# Designing a helical minibinder against a Comamonas fimbrial protein

How do you grip a protein surface made mostly of loops? This site on a fimbrial protein from Comamonas mixes exposed backbone, which wants hydrogen-bond partners, with nonpolar side chains that want cover and an acidic one that brings charge into play. The binder has 67 residues with which to meet those demands. All structures and binding effects here are computed estimates, not measurements.

Target sequence: MKISTLAIASILAFGVTAANAADQGSGKVTFNGSIIDAPCSIAADSLDQAVSLGAIATAALENGGTSAEVPFHINLQGCVITAGTKDKLSVTFTGMQSPYDQYSLGLLGGAAGASIELLTTNLQQVKLGEATAPITLSPLVSNPQLTFNARLKGSTTPGELVPGAFSVPANFVLAYQ

Starting binder: SELARRFYELAVKVGDEKMLGFLEWNSATAARLAREGTEEEYREHKEQFEEKMRNLMKLLRRKLAAQ

Co-folded model of the target and the binder:
């Protein structure tokens, strides 16, 4: 019900039996989105982004080792901010929790024995299910960018790493206070 | 569920407390989504959780065989 789709498929062959109008090509375009009750829009490329962590050697993850941090962003657009009024923003990330750290993402796919750890720019852990420390949005910035980091962190227990591909979704929710 | 029961039994046999924690946390999340989440949120979590349980059971079986 929240998807307003009026895909108008034109049937082009009225009144002509030898019509080859279908051979000229036709298709459907679906426009998706949402209207939200928030002071900022969220850029479309931030709503369903893919972040590559690279190909990480098992040696880097042994004994609780970590990969290099990879930054990712949530781009806000068209913010209308009044100082002192819903100008404090926090983010909550959620996803399947890792057996090695309940506050980190578990790996999906063939890989095992590591977690995806989310971090602030100050390299403090962003705990799954918990709101980040609020930041104050400036009325002078209409398109602020939120920056976080992701990395792999291996189990501290020897022998648990399993090489393989992984692809792990996480959801985020913004809260303005 | 039957998969969660088999996972639990295997984790107990191996004595792997991390796997029991994994089961507990993600089961609690599934229960919350069933009450408060959308159908899509619940389905996505359930699918990811079940996929991970199956993969972790392979690891647990290897650990058990090594005991």

Initially, the binder's helix 2 lies along the target loop from Met96 to Gln102. Helix 3 reaches target Met96, the stretch from Leu107 to Gly109, Glu160 and Pro169.

## Trial 1: R61E

Summary for R61E: a large predicted improvement, so it is carried forward. Neither arginine nor glutamate at this helix 3 position makes steady contact with the target. Elsewhere, binder Glu51 loses its hydrogen bond to the target's Gly109 backbone, and binder Lys63 stops resting against target Glu160. The contacts don't explain the gain, though the charge reversal might relieve repulsion within this lysine- and arginine-rich helix.

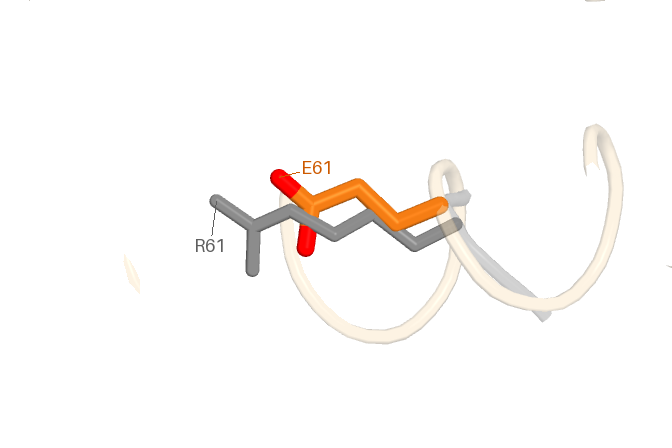
R61E, with the old side chain gray and the new one orange; target residues, blue in these close-ups, are too distant to be drawn. Here and below, any dashes link polar atoms that lie close in one sampled model; the discussion ignores those that don't recur across predictions.

## Trial 2: K18R and F22Y

This variant is thought to leave the binder far less able to bind. Both helix 2 positions keep their contacts. Arg18, like the lysine, touches target Tyr100, hydrogen-bonds to Ser155 and Thr157, and forms a salt bridge with Glu160. Tyr22 still covers target Met96 and Pro99. Its hydroxyl may be unwelcome on that nonpolar patch, but neither edit is isolated.

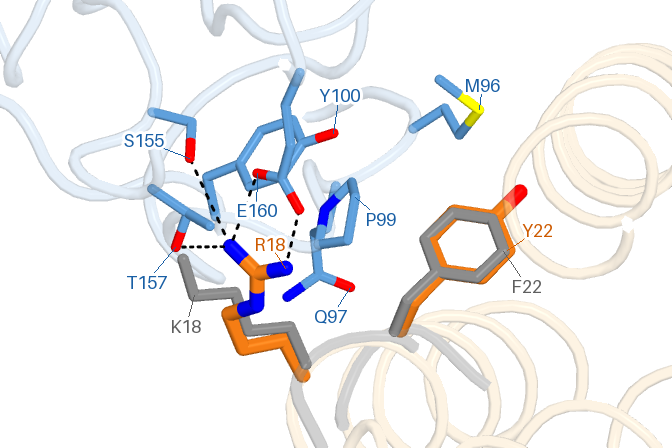
K18R and F22Y near target Met96, Pro99, Tyr100 and Glu160.

## Trial 3: W25Q

Due to W25Q, the predicted interaction is severely undermined. Trp25, on helix 2, lies against target Pro99 and Gln102, whereas the glutamine variant cannot be placed reliably. A flexible amide is probably a poor substitute for a flat ring against this loop.

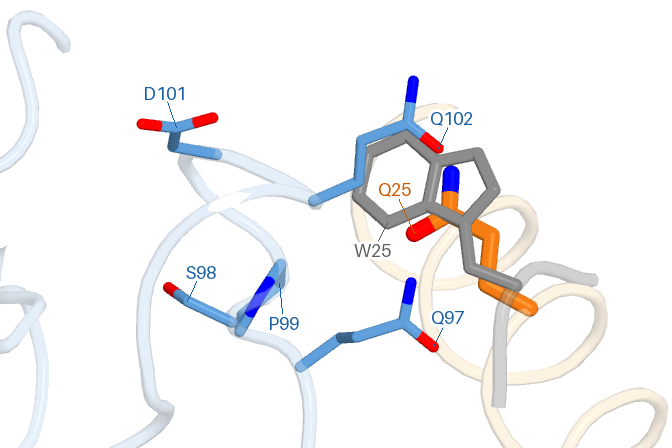
W25Q beside target Gln97, Pro99 and Gln102.

## Trial 4: E44K and K63A

E44K with K63A versus the best design so far: a large predicted advantage to the existing design. On helix 3, Glu44 only grazes target Asn171, while Lys63 forms a salt bridge with target Glu160. The variant's binding position is uncertain. Alanine cannot make that bridge, a plausible cost, but the charge reversal at 44 may also contribute.

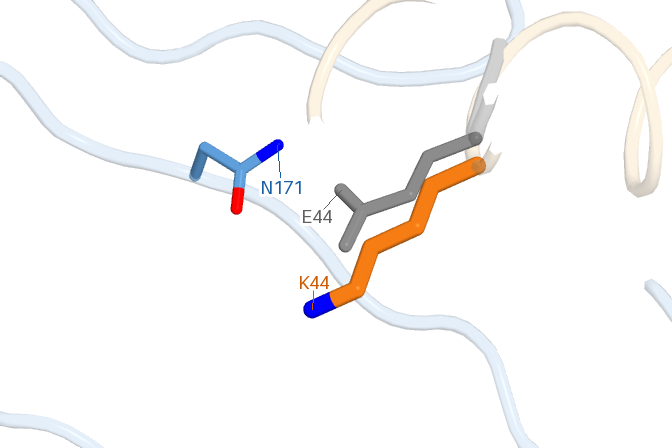
E44K near target Asn171.

## Trial 5: F22D and L59I

Summary for F22D with L59I: a large predicted setback. No dependable complex emerges. Binder Phe22 covers target Met96 and Pro99, while Leu59 on helix 3 has no steady contact. Aspartate is the likelier culprit, since burying a carboxylate against nonpolar groups strips its water without compensation.

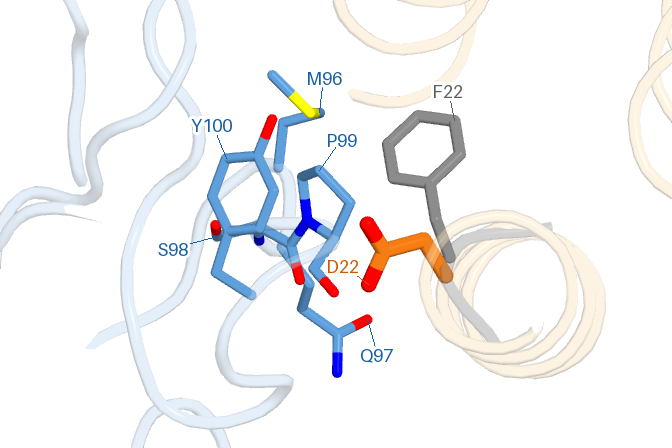
F22D laid onto the earlier design's pose, near target Met96 and Pro99.

## Trial 6: K52G and R62K

This pair is thought to leave the binder better able to bind, and both edits are kept. On helix 3, Lys52 touches target Met96 and Leu107 and hydrogen-bonds to the Leu107 backbone. Gly52 merely brushes Met96 and Leu108. Position 62 has no steady contact either way.

Meanwhile, binder Lys18 gains contact with target Pro99, Lys63 settles against Glu160 again, and Gln48 loses touch with Met96. Glycine usually destabilizes a helix, but removing a long side chain may let this one seat better.

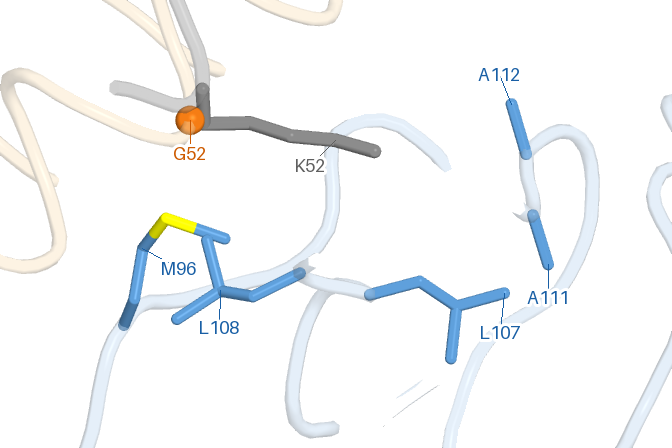
K52G near target Met96, Leu107 and Leu108.

## Trial 7: N55D and L59I

Due to these edits, the modelled interaction is undermined. Asp55 on helix 3 retains the asparagine's hydrogen bond to the target's Gly109 backbone. Ile59 rests on target Ala112 and Val162, where leucine only skims Tyr100, Glu160 and Val162. However, binder Lys63 loses its close fit against Glu160. That loss, or the cost of desolvating aspartate, may outweigh the new packing.

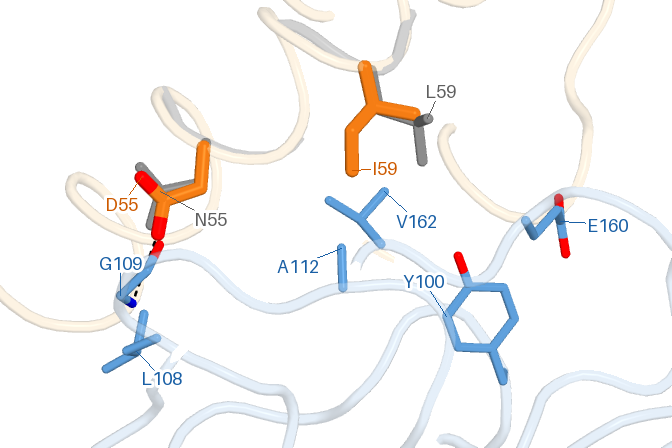
N55D and L59I near target Gly109, Ala112, Glu160 and Val162.

## Trial 8: E44R and E51L

E44R with E51L versus the best design so far: predicted advantage to the existing design. Binder Glu44 now hydrogen-bonds to target Asn171, as does its arginine replacement. Leu51, also on helix 3, makes less contact with target Leu108 than glutamate does, so a greasier residue need not fit better. Binder Lys18 gains a hydrogen bond to target Ser155, apparently too little to compensate.

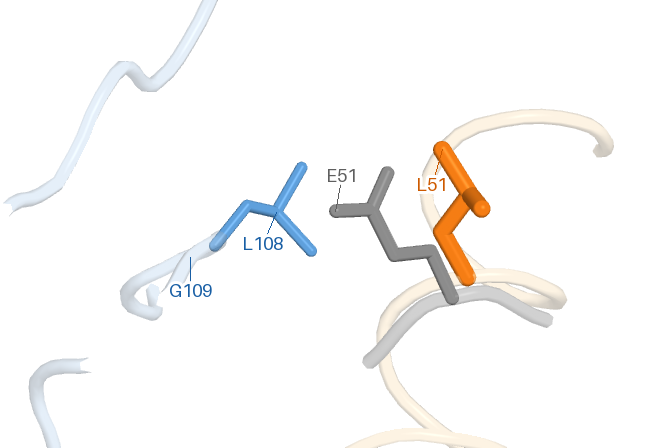
E51L beside target Leu108 and Gly109.

## Trial 9: N26T and N55L

Summary for N26T with N55L: a large predicted setback. The variant has no trustworthy placement. Both asparagines hydrogen-bond to target backbone, Asn26 on helix 2 at Gln97 and Asn55 at Gly109. Threonine is shorter and leucine's side chain cannot hydrogen-bond, so either link could be lost.

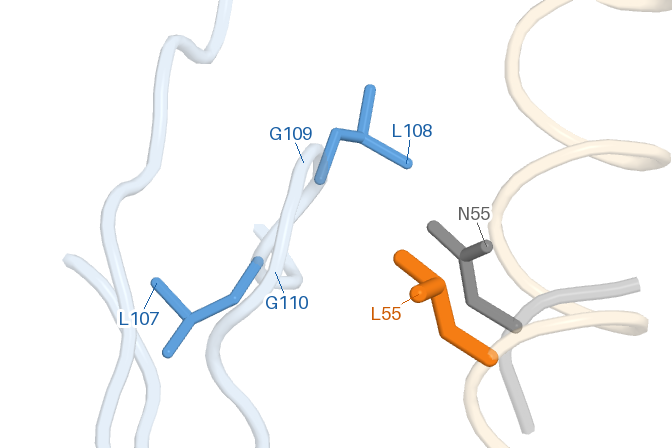
N55L near target Leu108, Gly109 and Gly110.

## Trial 10: K18S and F22L

These edits are thought to leave the binder much less able to bind. Binder Lys18 lies against target Pro99 and Tyr100 and pairs with Glu160, while Phe22 touches Met96, Gln97 and Pro99. The variant's contacts cannot be read with confidence, but both replacements are smaller and presumably cover less of the loop.

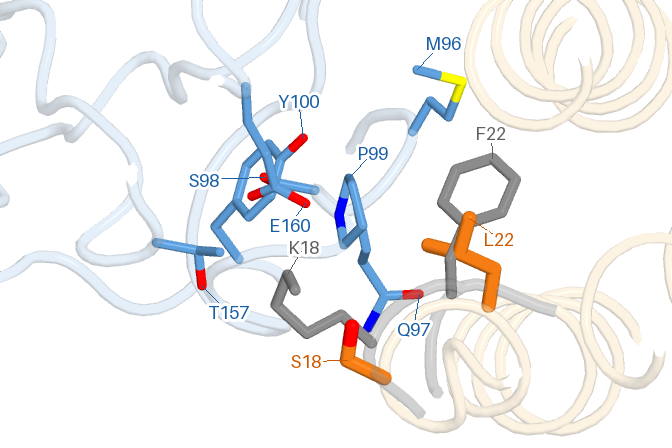
K18S and F22L laid onto the earlier design's pose, near target Met96, Pro99, Tyr100 and Glu160.

## Trial 11: N26Y and E44Q

Due to this pair, the predicted interaction is badly undermined, and the binder's placement becomes doubtful. Binder Asn26 nestles against target Gln97 and bonds to its backbone, a fit that bulky tyrosine may spoil. Gln44 could in principle keep glutamate's hydrogen bond to target Asn171, so suspicion leans toward position 26.

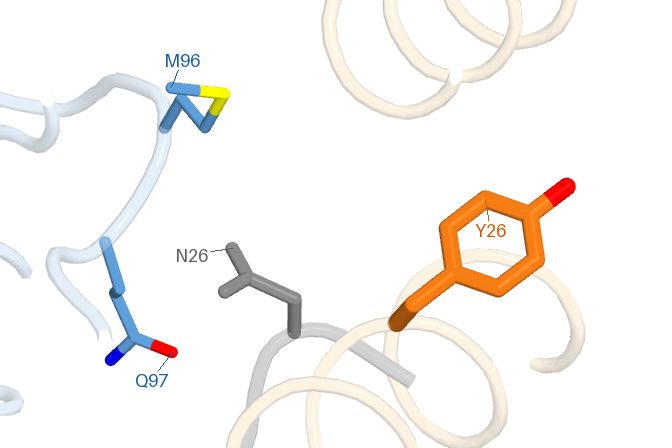
N26Y beside target Met96 and Gln97.

## Trial 12: K63H

K63H versus the best design so far: a large predicted advantage to the existing design. Binder Lys63 rests against target Glu160 and forms a salt bridge with it, while the histidine variant finds no convincing arrangement. Histidine is shorter and mostly neutral, so this lone edit suggests that reach and positive charge matter here.

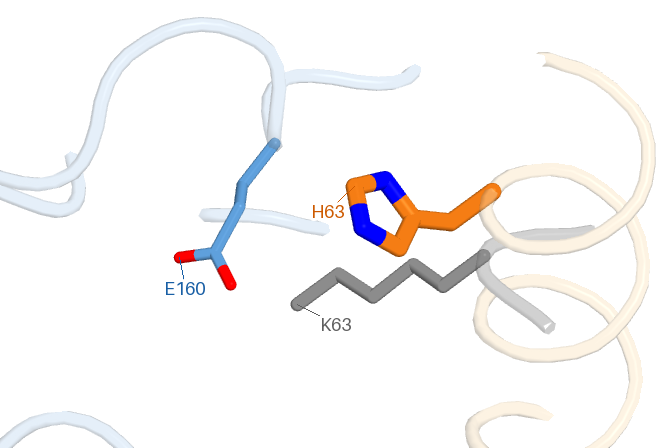
K63H laid onto the earlier design's pose, near target Glu160.

## Trial 13: K18I and F49W

Summary for K18I with F49W: a predicted setback. Binder Ile18 keeps contact with target Pro99 and Tyr100 but cannot form lysine's salt bridge with Glu160, and binder Lys63 also fits less closely against that glutamate. Trp49 on helix 3 only grazes target Met96, as phenylalanine does, so its extra bulk appears to buy nothing.

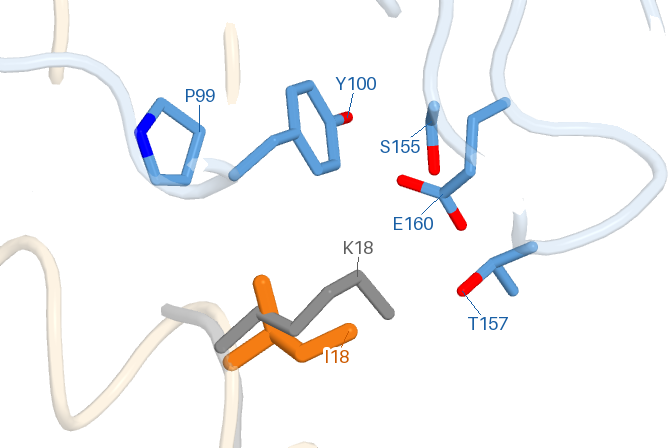
K18I near target Pro99, Tyr100 and Glu160.

## Trial 14: W25H and E41R

This variant is thought to leave the binder about as able to bind, and is not kept. By now binder Trp25 touches target Gln97, Pro99 and Gln102 and hydrogen-bonds to the Ser98 backbone. His25 keeps only Gln102, and binder Phe22 loses Gln97. On helix 3, Arg41 rests against target Asn171, whereas glutamate skims Val173. The changes may offset each other, or both may be tolerated.

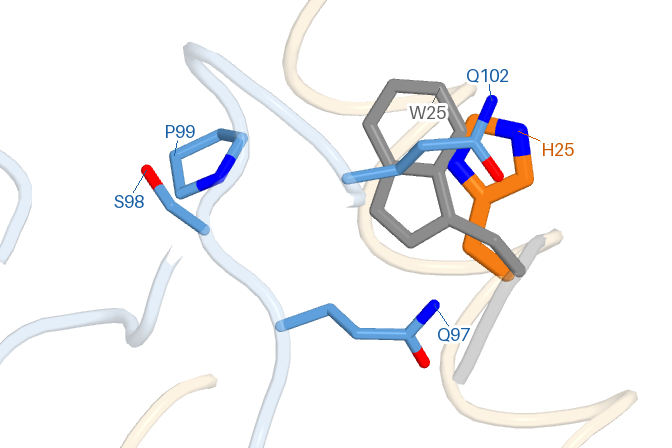
W25H beside target Ser98, Pro99 and Gln102.

## Trial 15: W25F

With W25F, the predicted interaction is essentially undisturbed, and tryptophan stays. Binder Phe25 also keeps only target Gln102. Binder Asn55 shifts its backbone hydrogen bond from target Gly109 to Ala111, and Leu59 replaces Lys63 in packing against Glu160. Given the glutamine and histidine results, an aromatic ring at 25 seems more important than tryptophan's hydrogen bond.

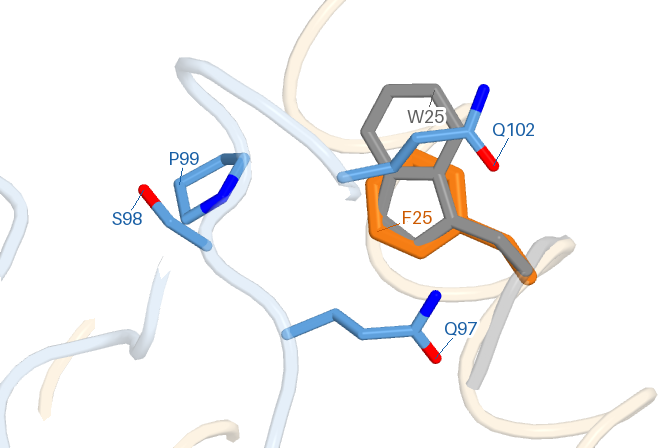
W25F beside target Ser98, Pro99 and Gln102.

## Trial 16: N55Y and L56N

N55Y with L56N versus the best design so far: predicted advantage to the variant, so both edits are kept. Binder Tyr55 exchanges asparagine's bond to target Gly109 for one to the Gly110 backbone, and lies against Gly110 and Ala112. Such small residues leave room for a ring to approach the main chain. Neighboring Asn56 retains little of leucine's contact with target Pro99.

Earlier in helix 3, Glu41 gains a hydrogen bond to target Thr94 and contact with Val173, and His45 meets Gly95. These gains may outweigh the loss of binder Lys18's salt bridge, Phe22's contact with Gln97 and Lys63's packing against Glu160. Neither edit can take sole credit.

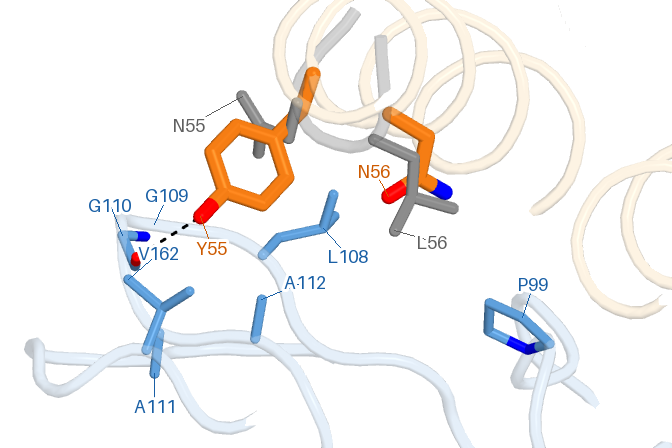
N55Y and L56N near target Pro99, Gly110 and Ala112.

## Trial 17: K18E and L33V

Summary for K18E with L33V: a predicted setback. Binder Glu18 preserves lysine's contacts with target Pro99 and Tyr100 and its hydrogen bond to Thr157, but puts negative charge near Glu160. Position 33 on helix 2 only brushes target Thr94 with either residue, making repulsion the likelier explanation.

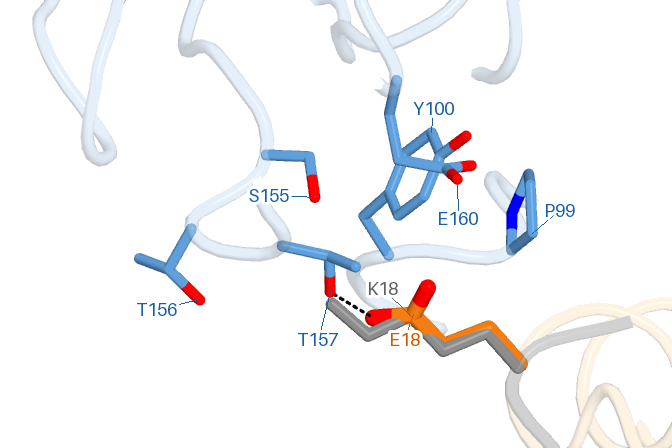
K18E near target Tyr100, Thr157 and Glu160.

## The best design and what this target wants

The best design comes from trial 16 and carries K52G, N55Y, L56N, R61E and R62K. It is predicted to bind far better than the start, with a confidently modelled interface.

Final binder: SELARRFYELAVKVGDEKMLGFLEWNSATAARLAREGTEEEYREHKEQFEEGMRYNMKLLEKKLAAQ

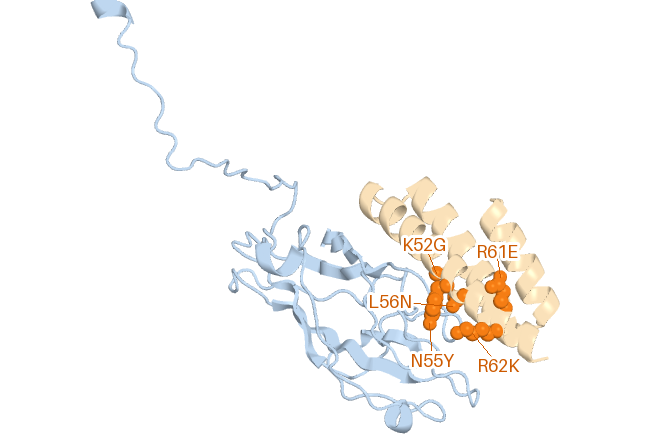
The final complex, with the target pale blue, the binder pale orange and side chains that differ from the start as orange spheres.

On helix 2, the predictions favor Phe22 over target Met96 and Pro99, an aromatic ring at 25 beside Gln102, and a compact amide at 26 for the Gln97 backbone. Binder Met19 adds cover for Pro99, and Thr29 hydrogen-bonds to Gln97. Near target Glu160, they favor lysine at binder positions 18 and 63, although only Lys63 retains a salt bridge.

On helix 3, they favor Tyr55 against target Gly110 and Ala112, introduced with Asn56, and glycine at 52, introduced with Lys62. Binder Glu41, His45, Gln48 and Glu51 extend the interface across target Thr94 to Met96, Leu108 and the stretch from Pro169 to Val173. Glu61 is favored despite having no steady target contact.

The predictions argue against glutamine at 25 and histidine at 63. Less certainly, because the edits came in pairs, they discourage replacing Phe22 or Asn26 and placing an acid at 18, next to the target's own glutamate.